Client: Which surface of the target does this nanobody cover?

Consultant: The target is a DUF59 domain-containing protein from Thermoprotei, and the binder lies across several strands and their adjoining loops, where hydrophobic patches sit among charged side chains. Every structure and binding effect here is computed, however plausible, and none is measured.

Client: I have these sequences, with the nanobody numbered sequentially.

Target: MASLINEAIELYNRFRAPEAKAKLVKIERDKVYVLFEGTFCETCGINDWVEDFKYVLEDLNAKAELEGILEPADGSEHVRIGIFKIKS

Starting binder: QVQLVESGGGLVQAGGSLRLSCAASGYEHLVLYIGWFRQAPGKEREGVAAMVGEEDIELYADSVKGRFTISRDKGKNTVYLQMDSLKPEDTATYYCAAWQLQDPGSIIDHWGQGTQVTVSS

What does W99R+G105Y+D109W do in the binder's CDR3?

Consultant: This mutant is predicted to bind far worse. In the parent, Trp99 rests on target Val25, Asp109 pairs with target Lys26, and Gly105 grazes target Leu24. Losing the packing and salt bridge may matter, but the mutant has no reliable pose to inspect.

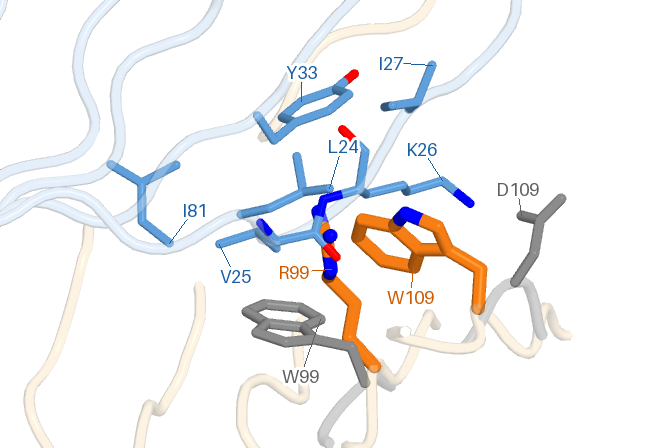
W99R+D109W overlaid on the parent's pose near target Val25 and Lys26, with old side chains gray, new ones orange and target residues blue. In every panel, a dashed line is a polar contact in that particular model; the description keeps to bonds found in a majority of the models.

Client: And E55R+E58P, in CDR2?

Consultant: Predicted affinity rises, making this the parent. Glu55 has no stable contact, whereas Arg55 forms a salt bridge with target Glu77. Pro58 only brushes target Glu71, Pro72 and Ala73, as Glu58 does. Removing two negative charges near an acidic loop probably helps, though the mutations aren't separated.

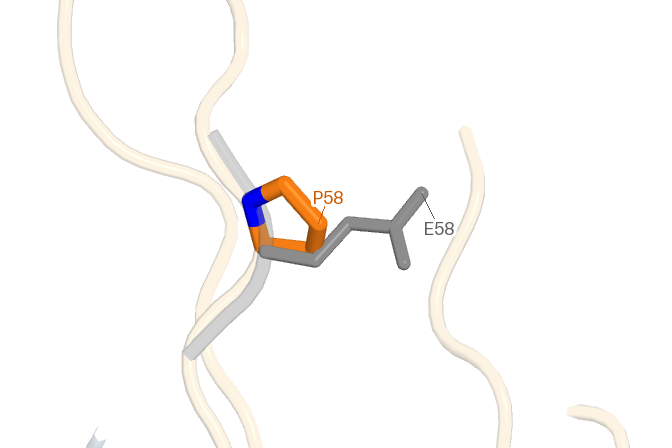
E58P, with no target residue close enough to draw.

Client: What about Y33F+Q102M+D109E?

Consultant: It is predicted to bind worse. In CDR1, Phe33 packs against target Val25 and Ile81, where tyrosine just grazes target Leu35. Glu109 keeps the bridge to target Lys26, which binder Trp99 now touches too. However, Met102 loses a faint touch on target Leu24, and binder Leu101 leaves target Lys23. These mixed changes don't clearly explain the drop.

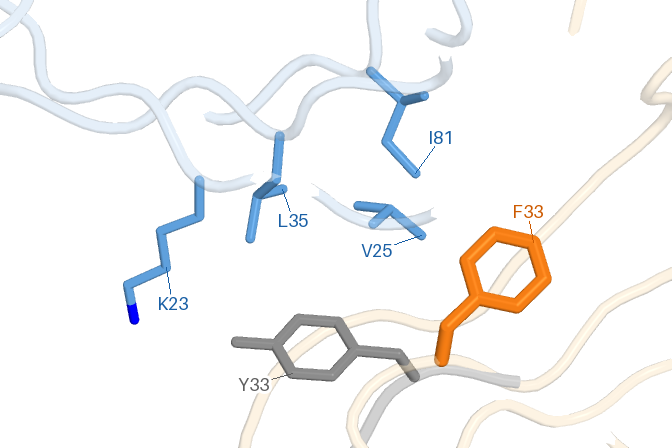
Y33F beside target Val25, Leu35 and Ile81.

Client: How does R55Y+I57H+L59V fare?

Consultant: Predicted affinity falls sharply, with no dependable pose. The parent's Leu59 nestles among target Leu70, Glu71, Pro72, Val79, Arg80 and Ile81, while its Ile57 lies against target Glu77 and Val79. Shorter valine and polar histidine may fit this patch poorly, and tyrosine cannot keep Arg55's salt bridge.

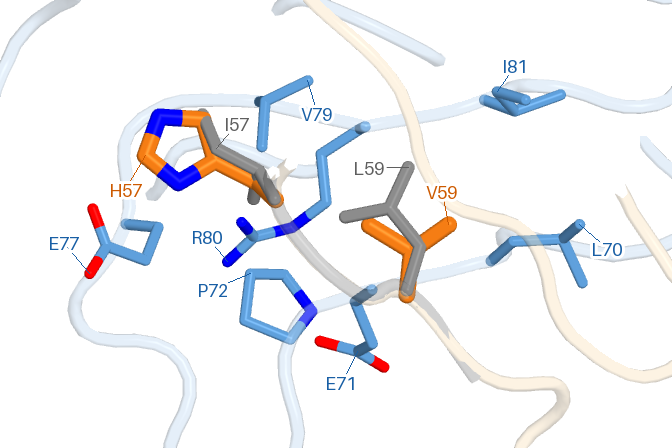
L59V+I57H near target Leu70, Val79 and Ile81.

Client: P58V+L101Q+D109E?

Consultant: This one is predicted to bind much worse and has no trustworthy placement. It gives up Leu101's hydrophobic side chain against target Lys23 and the backbone restraint of Pro58, while lengthening the acid facing target Lys26. Any of these could contribute.

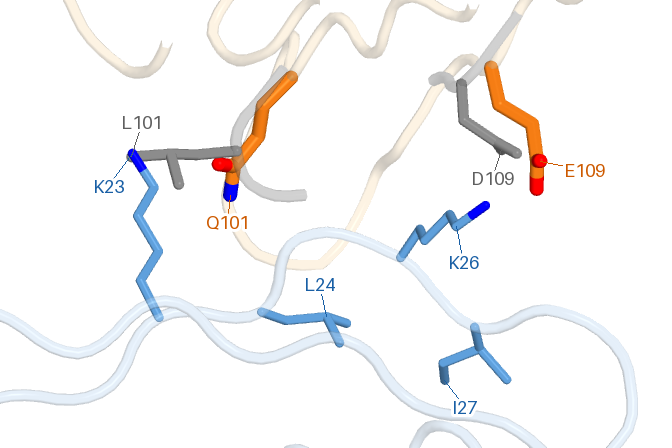
L101Q+D109E near target Lys23 and Lys26.

Client: What does W99R+G105Y+D109W do on the current parent?

Consultant: Here it is predicted to bind better, and it becomes the parent. Arg99 trades packing on target Val25 for a hydrogen bond to the backbone of target Leu24. Trp109 gives up the salt bridge, but packs on target Val25 and Lys26 and hydrogen-bonds to Val25's backbone. Tyr105 makes no lasting contact. Binder Tyr33 and Phe37 gain packing on target Val25 and Lys26 respectively, while Leu101 leaves target Lys23.

The strand's backbone apparently offers useful hydrogen-bond partners. Since the same mutations fare badly without E55R+E58P, their value seems to depend on the CDR2 background.

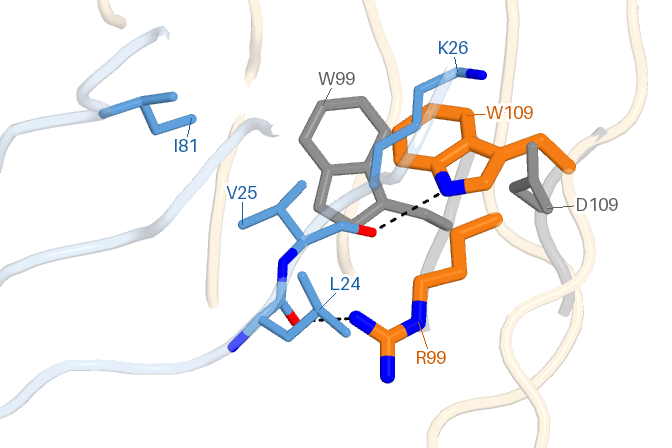
D109W+W99R along target Leu24, Val25 and Lys26.

Client: Next is Y33H+L59Q+R99H.

Consultant: Predicted affinity falls steeply, and no pose is convincing. Glutamine puts a polar group into Leu59's largely hydrophobic seat. The histidines may not reproduce Tyr33's packing on target Val25 and Leu35, or Arg99's reach to the target backbone.

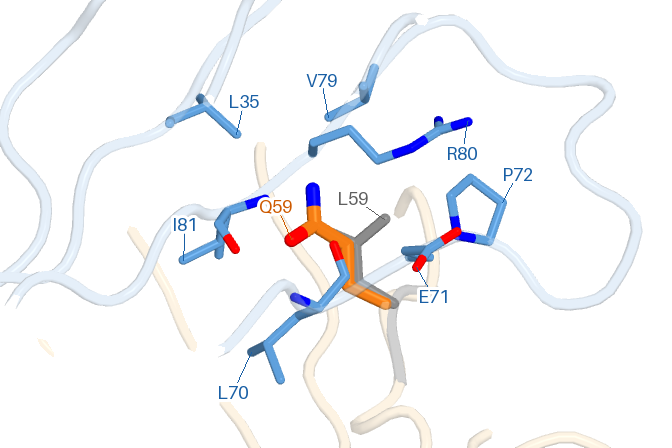
L59Q overlaid on the parent's pose near target Leu70, Val79 and Ile81.

Client: And Y33I+V52G+R99L?

Consultant: It is predicted to bind far worse, with its position unresolved. Leucine's side chain cannot donate Arg99's hydrogen bond. Glycine removes CDR2 Val52's light contact with target Leu35, Val79 and Ile81, and may loosen the loop. The part played by Ile33 can't be separated.

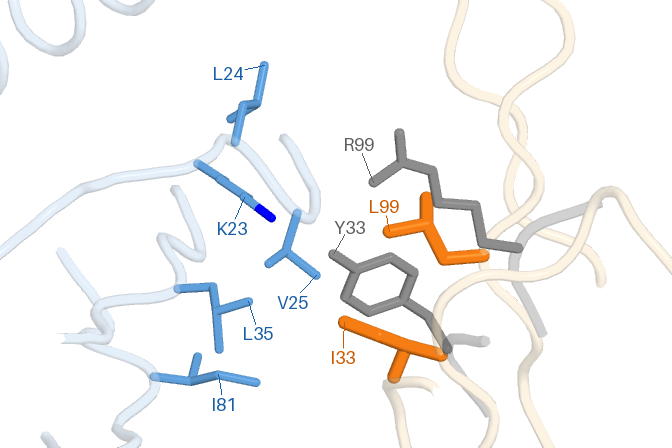
Y33I+R99L overlaid on the parent's pose near target Leu24, Val25 and Leu35.

Client: What happens with Y33N+V52L+L59K?

Consultant: There is a large fall in predicted affinity and no credible pose. Lys59 would bring a charge into hydrophobic surroundings near target Arg80, while Asn33 offers little to cover target Val25. Val52 also becomes bulkier.

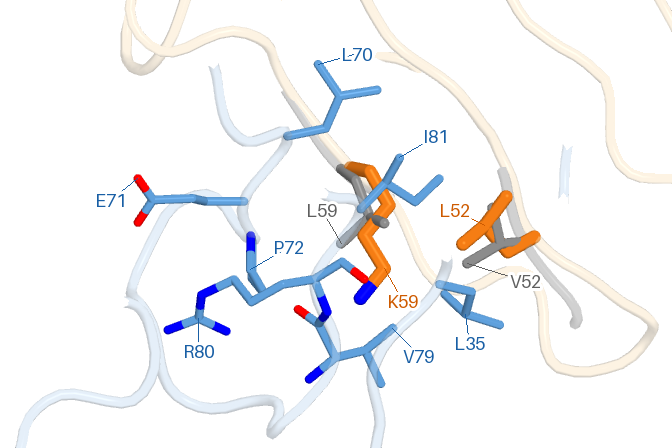
L59K+V52L overlaid on the parent's pose near target Leu35, Val79 and Ile81.

Client: V31I+V52L?

Consultant: The pair is predicted to bind much worse, without a settled pose. Binder Val31 has no regular contact and Val52 only light ones, so contacts don't explain it. The larger side chains might disturb the loops' shape.

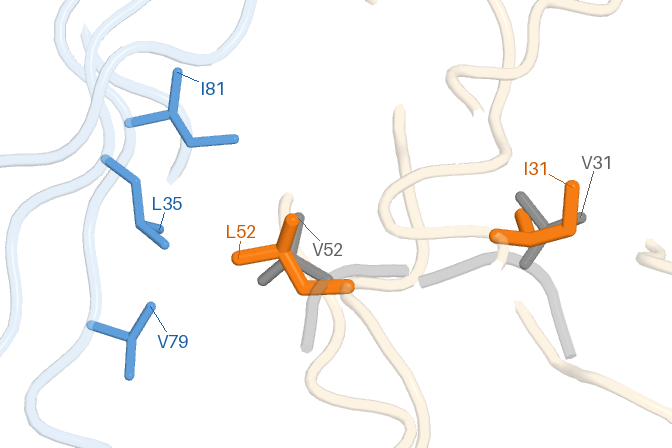
V52L+V31I overlaid on the parent's pose near target Leu35, Val79 and Ile81.

Client: How about V52K+L59V+I107V?

Consultant: Predicted affinity falls heavily, and the placement is uncertain. Lys52 would face hydrophobic target Leu35, Val79 and Ile81. The valines shorten both Leu59 and CDR3's Ile107, which rests on target Leu24, possibly leaving gaps.

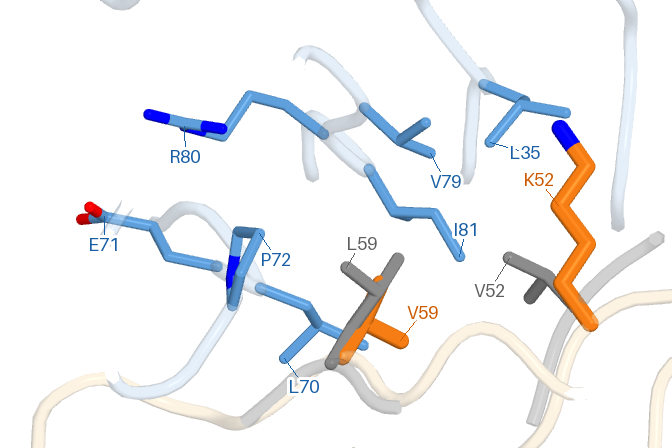
L59V+V52K overlaid on the parent's pose near target Leu35, Leu70 and Ile81.

Client: Y33W+L59H?

Consultant: This mutant is predicted to bind far worse and lacks a reliable pose. Tryptophan may crowd target Val25 and Leu35, and histidine is flatter and more polar than the leucine it replaces.

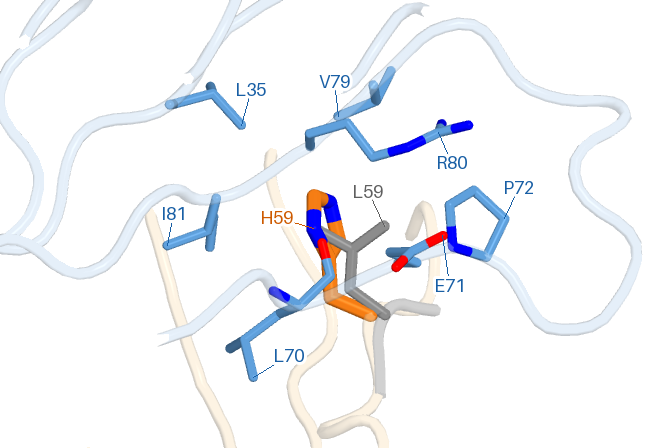
L59H overlaid on the parent's pose near target Leu70, Pro72 and Ile81.

Client: What of V52P+R55N+L59W?

Consultant: Predicted affinity falls a long way, with no clear pose. Asn55 forfeits the charge pairing with target Glu77, Pro52 could distort CDR2, and tryptophan may be too large for Leu59's seat.

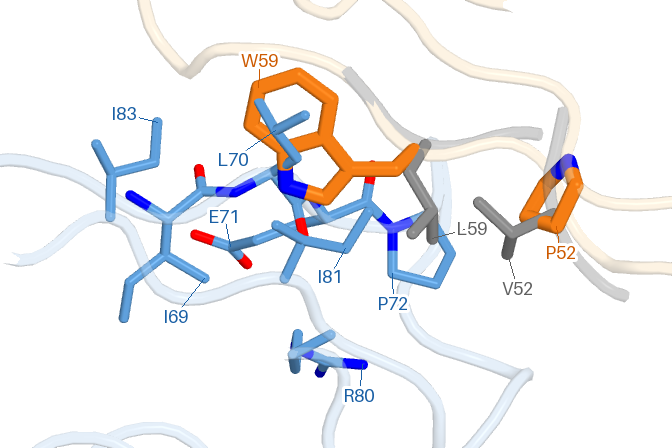
L59W+V52P overlaid on the parent's pose near target Leu70, Pro72 and Ile81.

Client: And R55G+I57V+L59F?

Consultant: It is predicted to bind much worse, and its placement is doubtful. The salt bridge goes, and Val57 offers less surface to target Val79. Phe59 stays hydrophobic, so shape may matter there too, although the accompanying mutations could account for the loss.

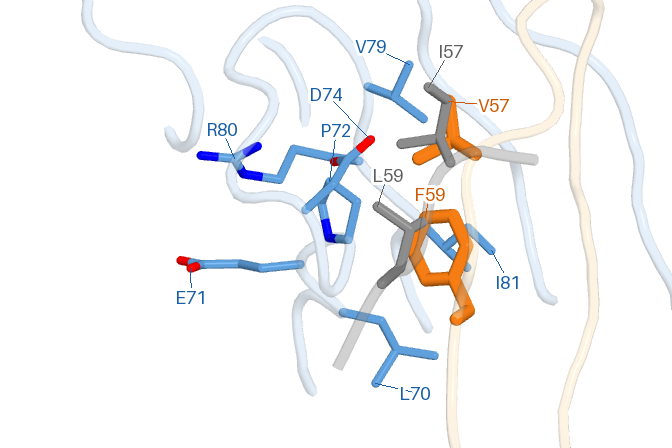
L59F+I57V near target Leu70, Pro72 and Val79.

Client: R55N+I57L+P58I?

Consultant: A steep fall in predicted affinity comes with no dependable pose. Leu59 remains, so it evidently isn't enough by itself. The mutant loses Arg55's charge and Pro58's rigidity, and changes the branching of the side chain against target Glu77 and Val79.

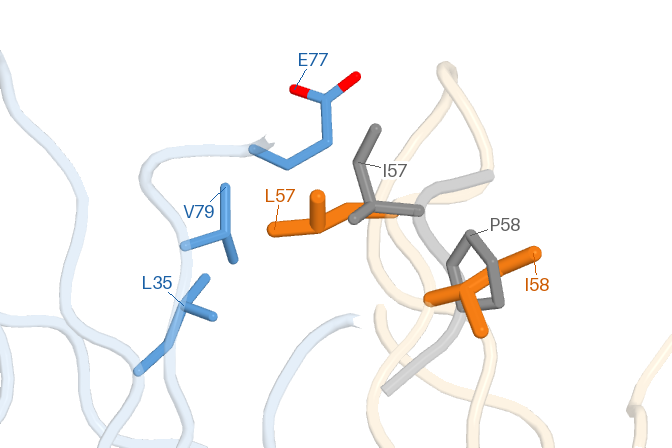
I57L+P58I overlaid on the parent's pose near target Glu77 and Val79.

Client: What does L32N+I57R+I108K do?

Consultant: It is predicted to bind far worse, with no convincing pose. Of the three, only Ile57 has steady target contacts. Arginine might suit target Glu77, but probably covers Val79 poorly. Changes at binder Leu32 and Ile108 could act indirectly through the loops.

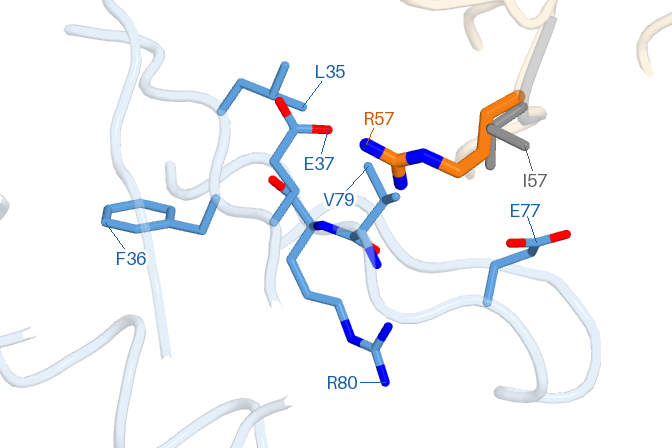
I57R overlaid on the parent's pose near target Glu77 and Val79.

Client: Y33I+Q100E?

Consultant: Predicted affinity is essentially unchanged, so the parent stays. Ile33 keeps the packing on target Val25 but lets go of target Leu35, which binder Val52 picks up. Position 100 has no steady contact either way, and binder Arg45 comes near the like-charged target Lys26. An aromatic ring seems dispensable at 33.

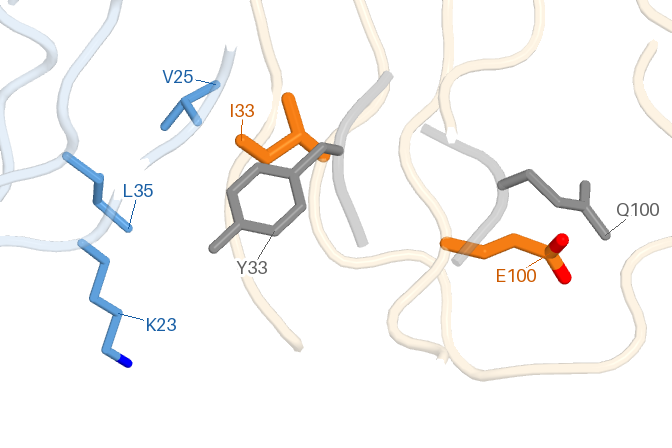
Y33I+Q100E near target Lys23, Val25 and Leu35.

Client: And L32N+Y33I+L101E?

Consultant: This mutant is predicted to bind far better and is carried forward. Glu101 forms a salt bridge with target Lys23, where the parent's Leu101 has no stable contact, and Asn32 newly brushes that lysine. Ile33 again holds target Val25 while Val52 takes Leu35. The gain comes despite binder Arg45 and Arg99 nearing target Lys26 and Lys23 respectively. Since Y33I changes little alongside Q100E, the new bridge is a likely contributor, though it isn't separated from L32N.

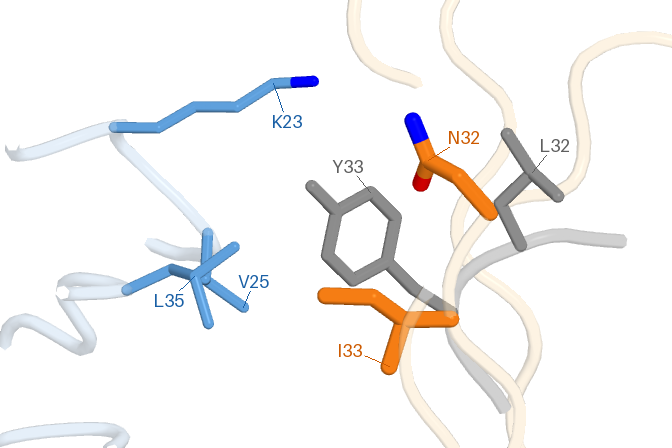
Y33I+L32N near target Lys23, Val25 and Leu35.

Client: Which design is best overall?

Consultant: That last mutant, which combines E55R+E58P, W99R+G105Y+D109W and L32N+Y33I+L101E. It has a confidently modelled interface and is predicted to bind far better than the start.

Final binder: QVQLVESGGGLVQAGGSLRLSCAASGYEHLVNIIGWFRQAPGKEREGVAAMVGERDIPLYADSVKGRFTISRDKGKNTVYLQMDSLKPEDTATYYCAARQEQDPYSIIWHWGQGTQVTVSS

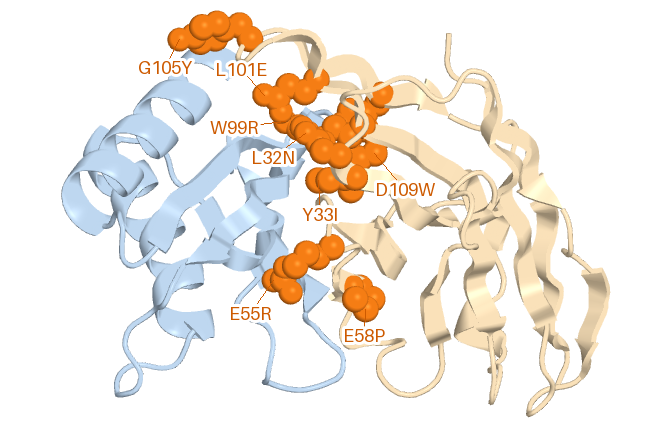
The final complex, with the target pale blue, the binder pale orange and side chains that differ from the start as orange spheres.

Client: So what does this target want from a binder?

Consultant: The predictions favor aliphatic side chains on the patch around target Val79 and Ile81, supplied by binder Leu59 and Ile57, with Val52 on nearby target Leu35. Along the target's Leu24 to Lys26 strand, they favor hydrophobic cover from Ile33, Ile107 and Trp109, plus hydrogen bonds to its backbone from Arg99 and Trp109, given the Arg55 and Pro58 background. Opposite charges suit the edges: binder Arg55 for target Glu77, and Glu101 for target Lys23.

The unmutated framework contributes too. Its Glu44 pairs with target Lys31 and Lys85, Arg45 with target Glu28, and Lys65 with target Glu71, whose backbone bonds to binder Tyr60. Binder Phe37 and Trp111 pack on target Lys26.

The predictions argue against replacing Val52, Ile57 or Leu59, even conservatively, or giving up Arg55. Every such mutant is predicted to bind far worse, though each carries other mutations, so no single position is shown to be essential.